# Mutating a nanobody against DnaJ homolog subfamily C member 21

The target was DnaJ homolog subfamily C member 21 from Rhabditida.

Target sequence: MLLTFICSPNTFFLFEKYHRGGFEPKMTRREAAMILGLPATAKPNRIKEAHKRIMIANHPDRGGSPYLAAKINEAKDLLESSKS

Starting nanobody, numbered sequentially along the chain: QVQLVETGGGLVQAGGSLRLSCVASGGTFSRIIMGWFRQAPGKERDFVAGIFVNVGRTYYQDSVKGRFTISRDNAKNTVYLQMNSLKPEDTAVYYCKAIVIDGDDEDSIYDVWGRGTLVTVSS

Every structure here was computed, and every statement about binding is a prediction rather than a measurement.

## CDR3 and its neighboring loops

The first mutant carried G103L in the binder's CDR3, and predicted affinity fell relative to the starting design, the initial incumbent. Neither glycine nor leucine held a steady contact with the target. Nearby, however, binder I101 lost target G37, and binder E106 lost both its salt bridge to target R46 and its contact with target E49. Replacing the flexible glycine may have shifted the loop in this setting.

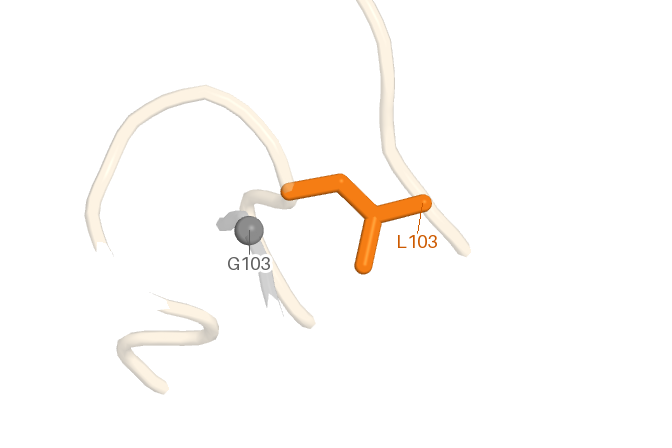
G103L, with no target residue near enough to draw; in the close-ups, old side chains are gray, new ones orange and target residues blue. In every panel, a dashed line is a polar contact in that particular model; a bond that most other predictions lack is treated as absent in the text.

Y110P, also in CDR3, was predicted to be damaging. The tyrosine had only grazed target A57, and the mutant could not be placed on the target with confidence. So marginal a contact hardly explains the result. Proline restricts the backbone and lacks an amide hydrogen, so it may have distorted the loop.

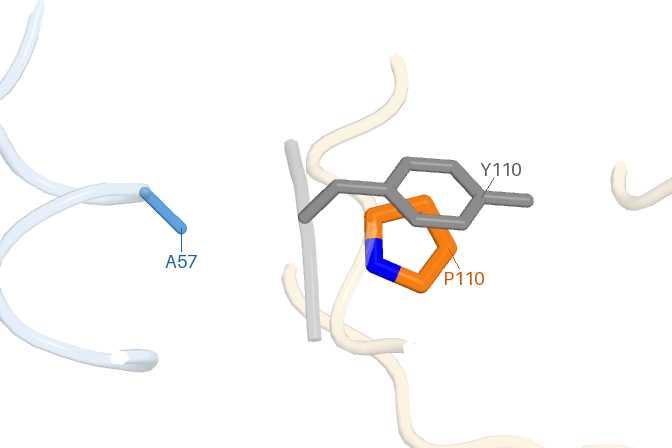
Y110P beside target A57.

The CDR3 mutation I101P was computed to be unfavorable. The isoleucine had rested against target G37, whereas the proline mutant had no reliable docked position. Either the lost nonpolar contact or a stiffened loop could have been responsible.

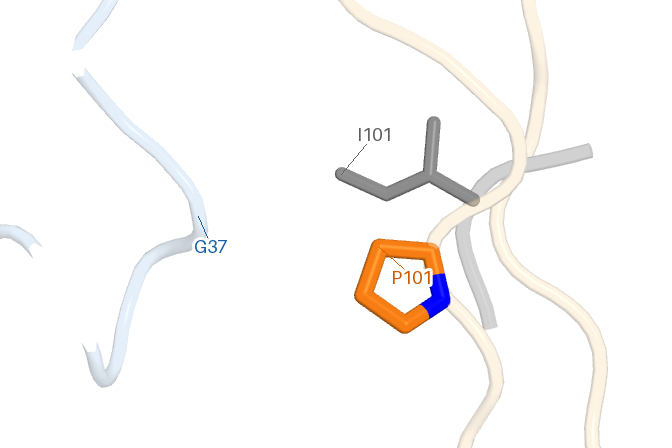
I101P beside target G37.

In CDR2, F52I was predicted to destabilize the complex. The phenylalanine had nestled among target I35, L68, K71 and I72, and the mutant's binding geometry was uncertain. Isoleucine is also hydrophobic, but it is smaller and branches near the backbone, so it probably could not fill the space occupied by the flat ring.

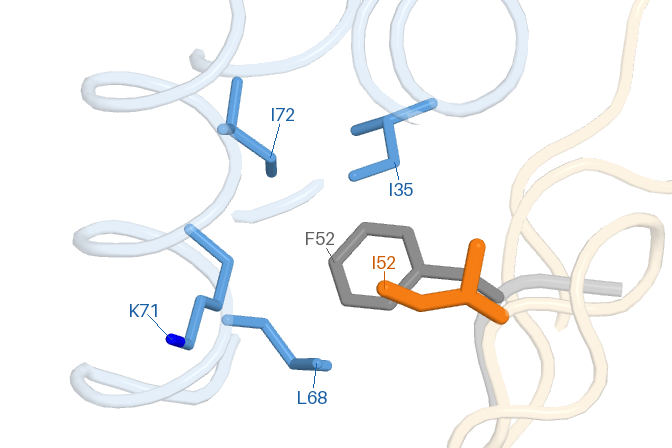
F52I with target I35, L68, K71 and I72.

The next mutant combined I32L in CDR1 with I99W and I101R in CDR3, and predicted affinity dropped. Binder I32 had touched target I54, binder I99 had met target A57 and N58, and binder I101 had lain against target G37. No dependable complex emerged. A bulky ring or a new charge might have disturbed these contacts, but the mutations could not be judged separately.

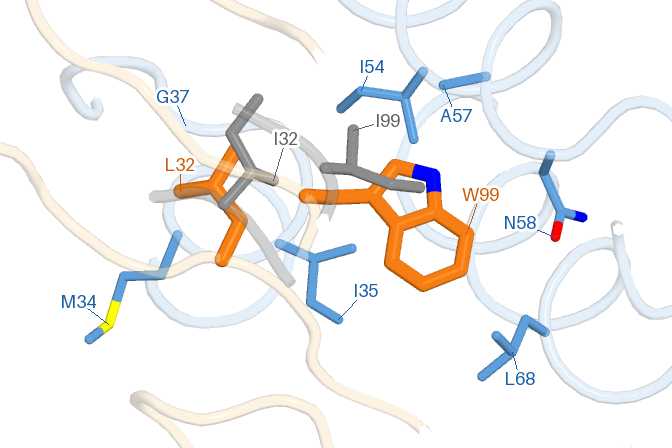
I99W and I32L, with target residues including I35, G37, I54, A57 and N58.

## Target R62 and the CDR2 contacts

D111W, in CDR3, was predicted to be damaging. The aspartate had lain against target A57 and R62 and formed a salt bridge with the arginine. With tryptophan there, the binder's placement became unclear. The mutation removed a complementary charge and added considerable bulk, and either could have mattered.

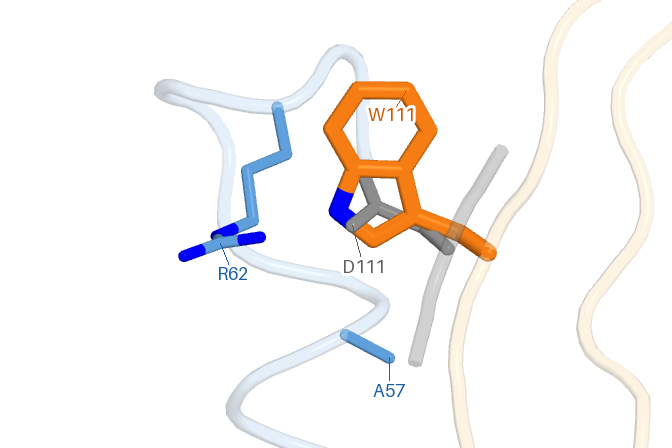
D111W with target A57 and R62.

Together, Y59W, E106T and D111T were computed to be strongly unfavorable. In the incumbent, binder Y59 in CDR2 leaned on target L68 and K71, while binder E106 and D111 formed salt bridges with target R46 and R62, respectively. The mutant yielded no trustworthy arrangement. It had given up those charge pairs and enlarged an interface ring at the same time, leaving the cause unresolved.

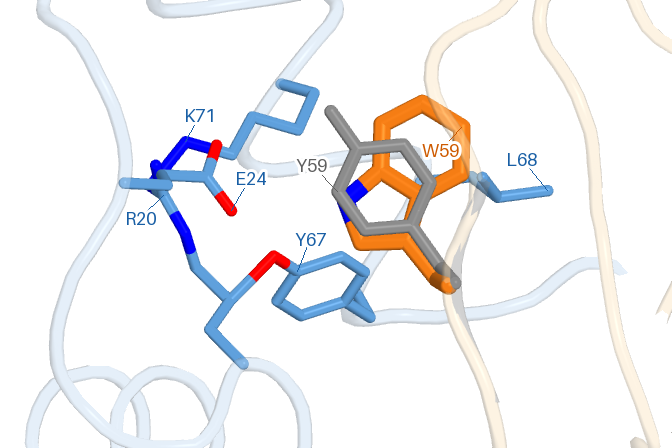
Y59W, with the mutant laid onto the earlier design's pose, near target R20, E24, Y67, L68 and K71.

With D111R alone, predicted affinity fell. The mutation replaced the acidic partner of target R62 with another positive charge, and the mutant did not dock convincingly. Repulsion was plausible, but since neutral tryptophan had also fared poorly, the missing salt bridge was the simpler shared explanation.

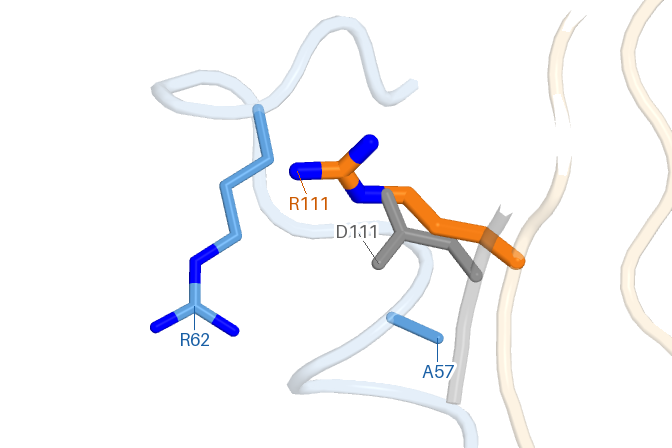
D111R with target A57 and R62.

The combination of I32G, V55W and Y110T was predicted to destabilize the complex severely. Binder V55 in CDR2 had fitted against target E31, M34 and I35, binder I32 had touched target I54, and binder Y110 had brushed target A57. The mutant's position could not be established. Tryptophan may have crowded the valine's site while the smaller residues withdrew support from the loops, though none of these effects was isolated.

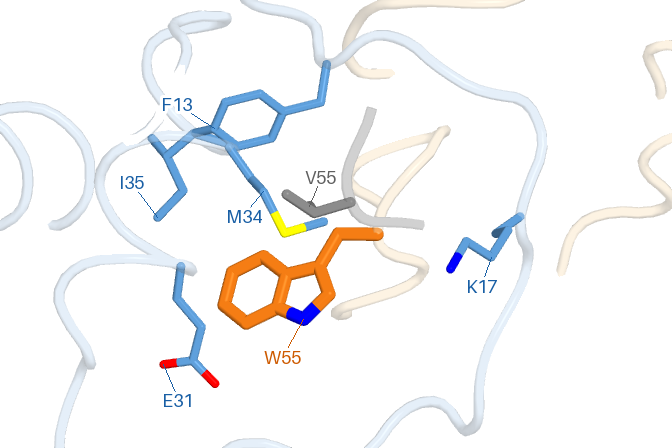
V55W with target F13, K17, E31, M34 and I35.

## The target helix around R53 and its surroundings

I109K, in CDR3, was computed to be unfavorable. The isoleucine had sat against target A50, R53 and I54, and the lysine mutant lacked a credible bound structure. The methyl group of alanine, the hydrocarbon stem of arginine and the side chain of isoleucine offer a largely nonpolar surface. A flexible, positively charged residue probably suited it poorly, especially beside target R53.

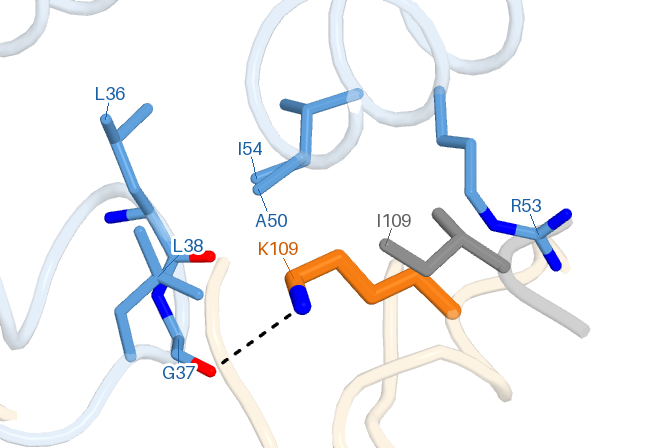
I109K with target L36, G37, L38, A50, R53 and I54.

E106Q was predicted to be tolerated, ranking about level with the incumbent, which was retained. The glutamate had formed a salt bridge with target R46 and touched target E49 and A50. Glutamine instead lay against R46 and hydrogen-bonded to the backbone of target G37. Binder D107 also ceased to sit near the like-charged target E49. These changes may have offset the lost charge pair, which appeared dispensable.

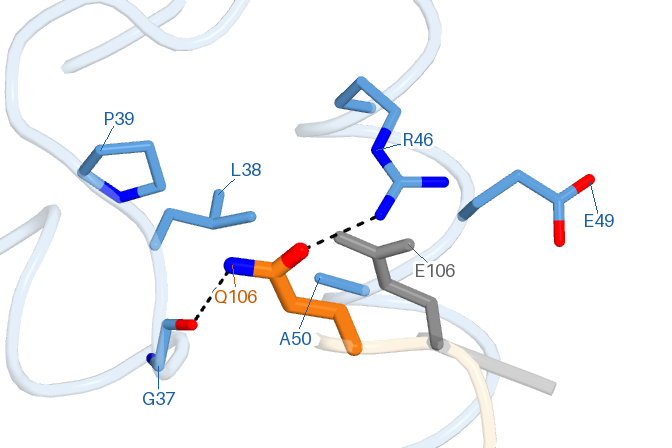
E106Q with target G37, L38, P39, R46, E49 and A50.

When I32T, F52W and I101M were introduced together, predicted affinity declined. The original residues had contacted target I54, the patch around target L68 and I72, and target G37, respectively. The modelled complex was too uncertain to supply new contacts. Tryptophan may have been too large for the space that binder F52 filled, but its companions could equally have caused the decline.

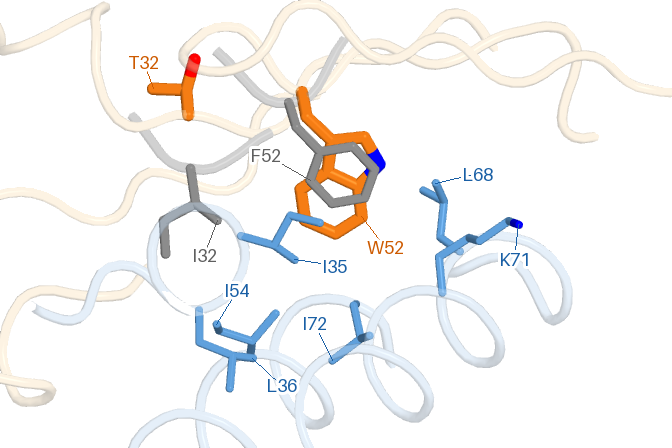
F52W and I32T with target I35, L36, I54, L68, K71 and I72.

A mutant bearing I33F, Y110F and D111Y was predicted to be highly damaging. Binder I33 in CDR1 had touched target I72, binder Y110 had skimmed target A57, and binder D111 had paired with target R62. No clear binding mode remained. The result was consistent with a need for the aspartate, although the added bulk at binder position 33 or the hydroxyl removed from position 110 might also have contributed.

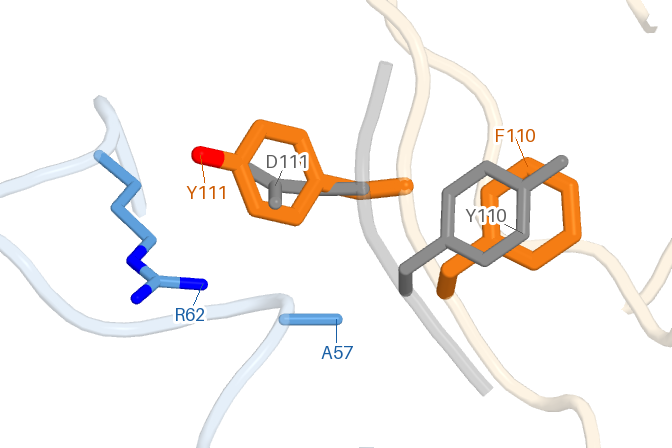
D111Y and Y110F with target A57 and R62.

I109F was computed to be unfavorable. The phenylalanine kept contact with target R53 and I54 but lost A50. Binder I32 also parted from target I54, and binder E106 from target E49 and A50, although binder R57 gained a hydrogen bond to the backbone of target K26. The ring seemingly displaced its neighbors. Taken with I109K, this suggested that the site called for a compact aliphatic shape as well as hydrophobicity.

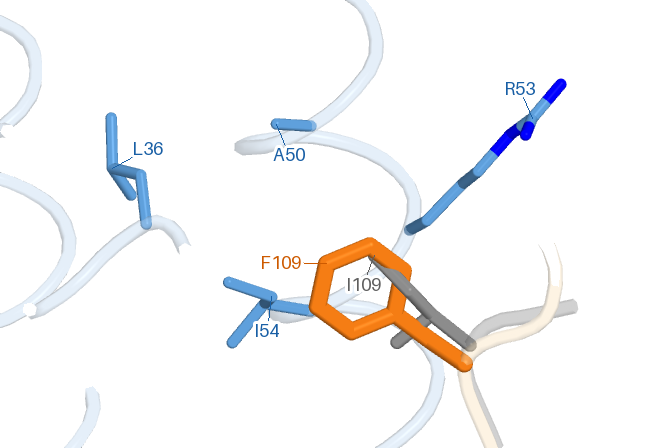
I109F with target L36, A50, R53 and I54.

For D111M, predicted affinity again fell. Methionine could not reproduce the salt bridge to target R62, and the mutant's orientation was poorly defined. An aromatic, a basic and a flexible nonpolar residue had now each been tried alone at this position with the same outcome, pointing to the aspartate's charge, and perhaps its small size, as the useful feature.

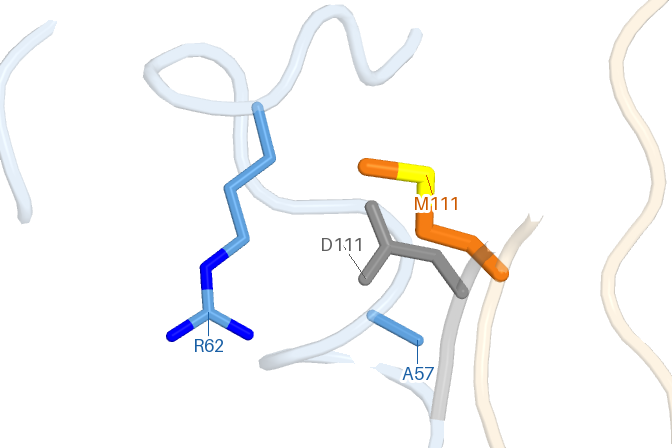
D111M with target A57 and R62.

## From target Y67 across to the CDR3 contacts

Y59M, in CDR2, was predicted to be highly advantageous, and this mutant became the incumbent. The tyrosine had contacted target L68 and K71; methionine kept both and also reached target Y67. Binder framework residue F37 gained contact with target S65, while binder I101 lost target G37. A slender, flexible side chain may have followed this helical surface more closely than a rigid ring, allowing the framework to settle nearer.

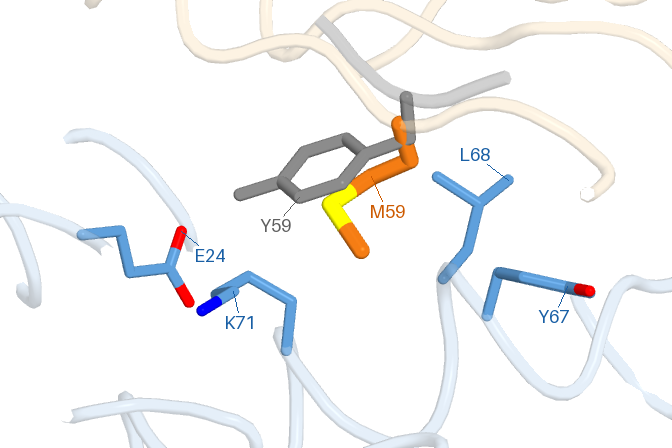
Y59M with target E24, Y67, L68 and K71.

On that background, I32E, N54H and D111T were together computed to be strongly unfavorable. In the incumbent, binder I32 touched target G37 and I54, but glutamate found no stable partner. Histidine at binder position 54 preserved the contact with target M34. Threonine at position 111 hydrogen-bonded to the backbone of target A57 but gave up the salt bridge to R62.

Elsewhere, binder I33 lost target I72, binder Q61 lost a hydrogen bond to target Y67, and binder E106 lost its packing against target R46 while gaining a backbone hydrogen bond to target R53. The missing salt bridge fitted the earlier pattern, though it could not be assigned the whole penalty.

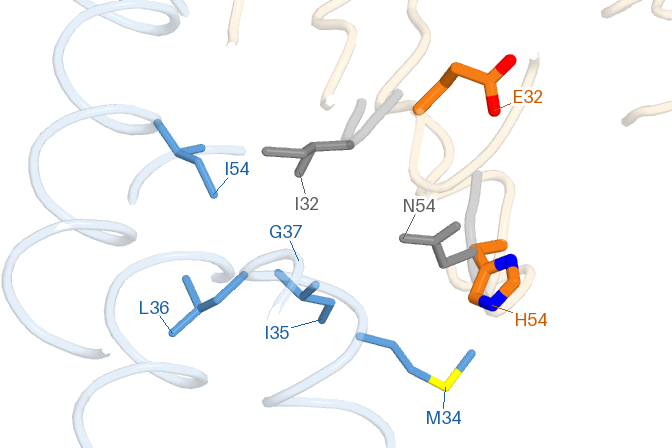
I32E and N54H with target M34, I35, L36, G37 and I54.

Adding I32L, G103L and S108L to the incumbent was predicted to stabilize the complex, and all were carried forward alongside Y59M. Binder L32 gave up the isoleucine's contacts with target G37 and I54. In CDR3, where neither original residue had steadily engaged the target, L103 met target L38 and L108 lightly brushed target R53.

Binder I101 now reached target I54, binder N54 gained a hydrogen bond to the backbone of target M34, and binder D107 gained a backbone hydrogen bond to target R53. Meanwhile, binder I33 lost target I72, and binder E106 lost target R46, salt bridge included. CDR3 appeared to have resettled against a nonpolar patch. No single mutation could take the credit: G103L alone had been computed to be unfavorable in the starting design, so any benefit from it probably depended on the other changes.

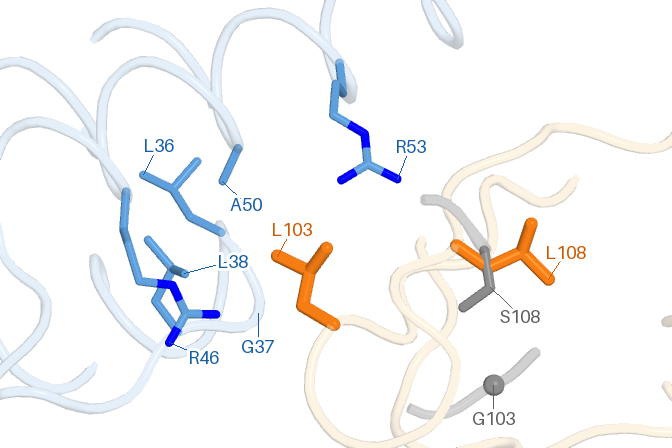
G103L and S108L, with the old binder laid onto the new pose, near target L36, G37, L38, R46, A50 and R53.

K97L, at the base of CDR3, made predicted affinity fall sharply, and the incumbent stayed. The lysine had hydrogen-bonded to the backbones of target A57 and R62, and without it the binder could not be positioned reliably. A lysine amino group can donate hydrogen bonds to exposed carbonyl oxygens where a helix gives way to a loop. Leucine cannot, which probably removed an important anchor.

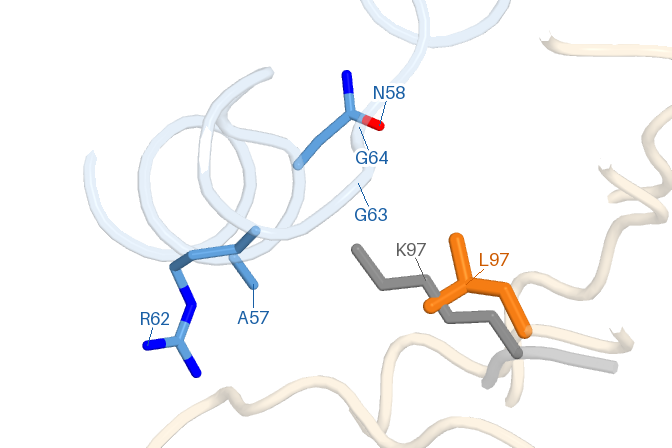
K97L with target A57, N58, R62, G63 and G64.

## The interface as a whole

The best design carried I32L, Y59M, G103L and S108L. It was predicted to bind far better than the starting nanobody, and its interface was modelled with confidence.

Final sequence: QVQLVETGGGLVQAGGSLRLSCVASGGTFSRLIMGWFRQAPGKERDFVAGIFVNVGRTMYQDSVKGRFTISRDNAKNTVYLQMNSLKPEDTAVYYCKAIVIDLDDEDLIYDVWGRGTLVTVSS

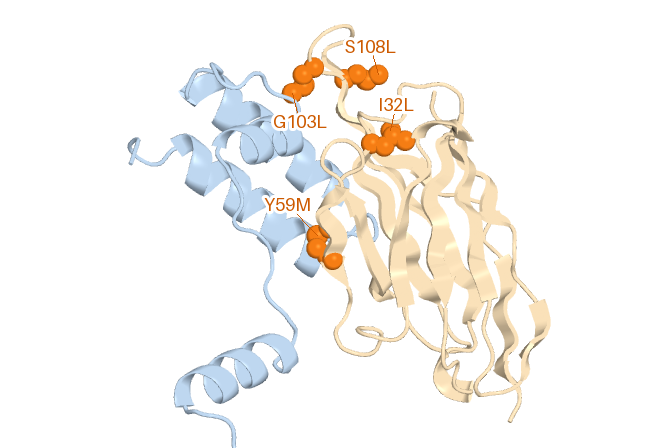
The final complex, with the target in pale blue, the binder in pale orange and the side chains that differ from the start as orange spheres.

The predictions favored a binder that covered the target's nonpolar surface around I35, Y67, L68 and I72 with well-fitted side chains: phenylalanine at binder position 52 and flexible methionine at 59, the clearest single gain. Framework residues F37, F47 and W113 extended the contact over target G63 to L68. Binder N54, V55 and R57 met target M34, E31 and E24, though their roles were never tested individually.

Around target A57 and R62, the predictions favored precise polar chemistry: lysine at binder position 97 for backbone hydrogen bonds and aspartate at 111 for the salt bridge. Along target R53 and I54, they favored a compact aliphatic residue at binder position 109. Leucines at binder positions 32, 103 and 108 were favorable as a set, while the charge pair between binder E106 and target R46 appeared optional.

The predictions argued against replacing binder K97 or D111, shrinking F52 to isoleucine, putting a positive charge or an aromatic ring at 109, and introducing proline at 101 or 110. Every mutant that added a tryptophan also fared worse, although most carried other mutations too.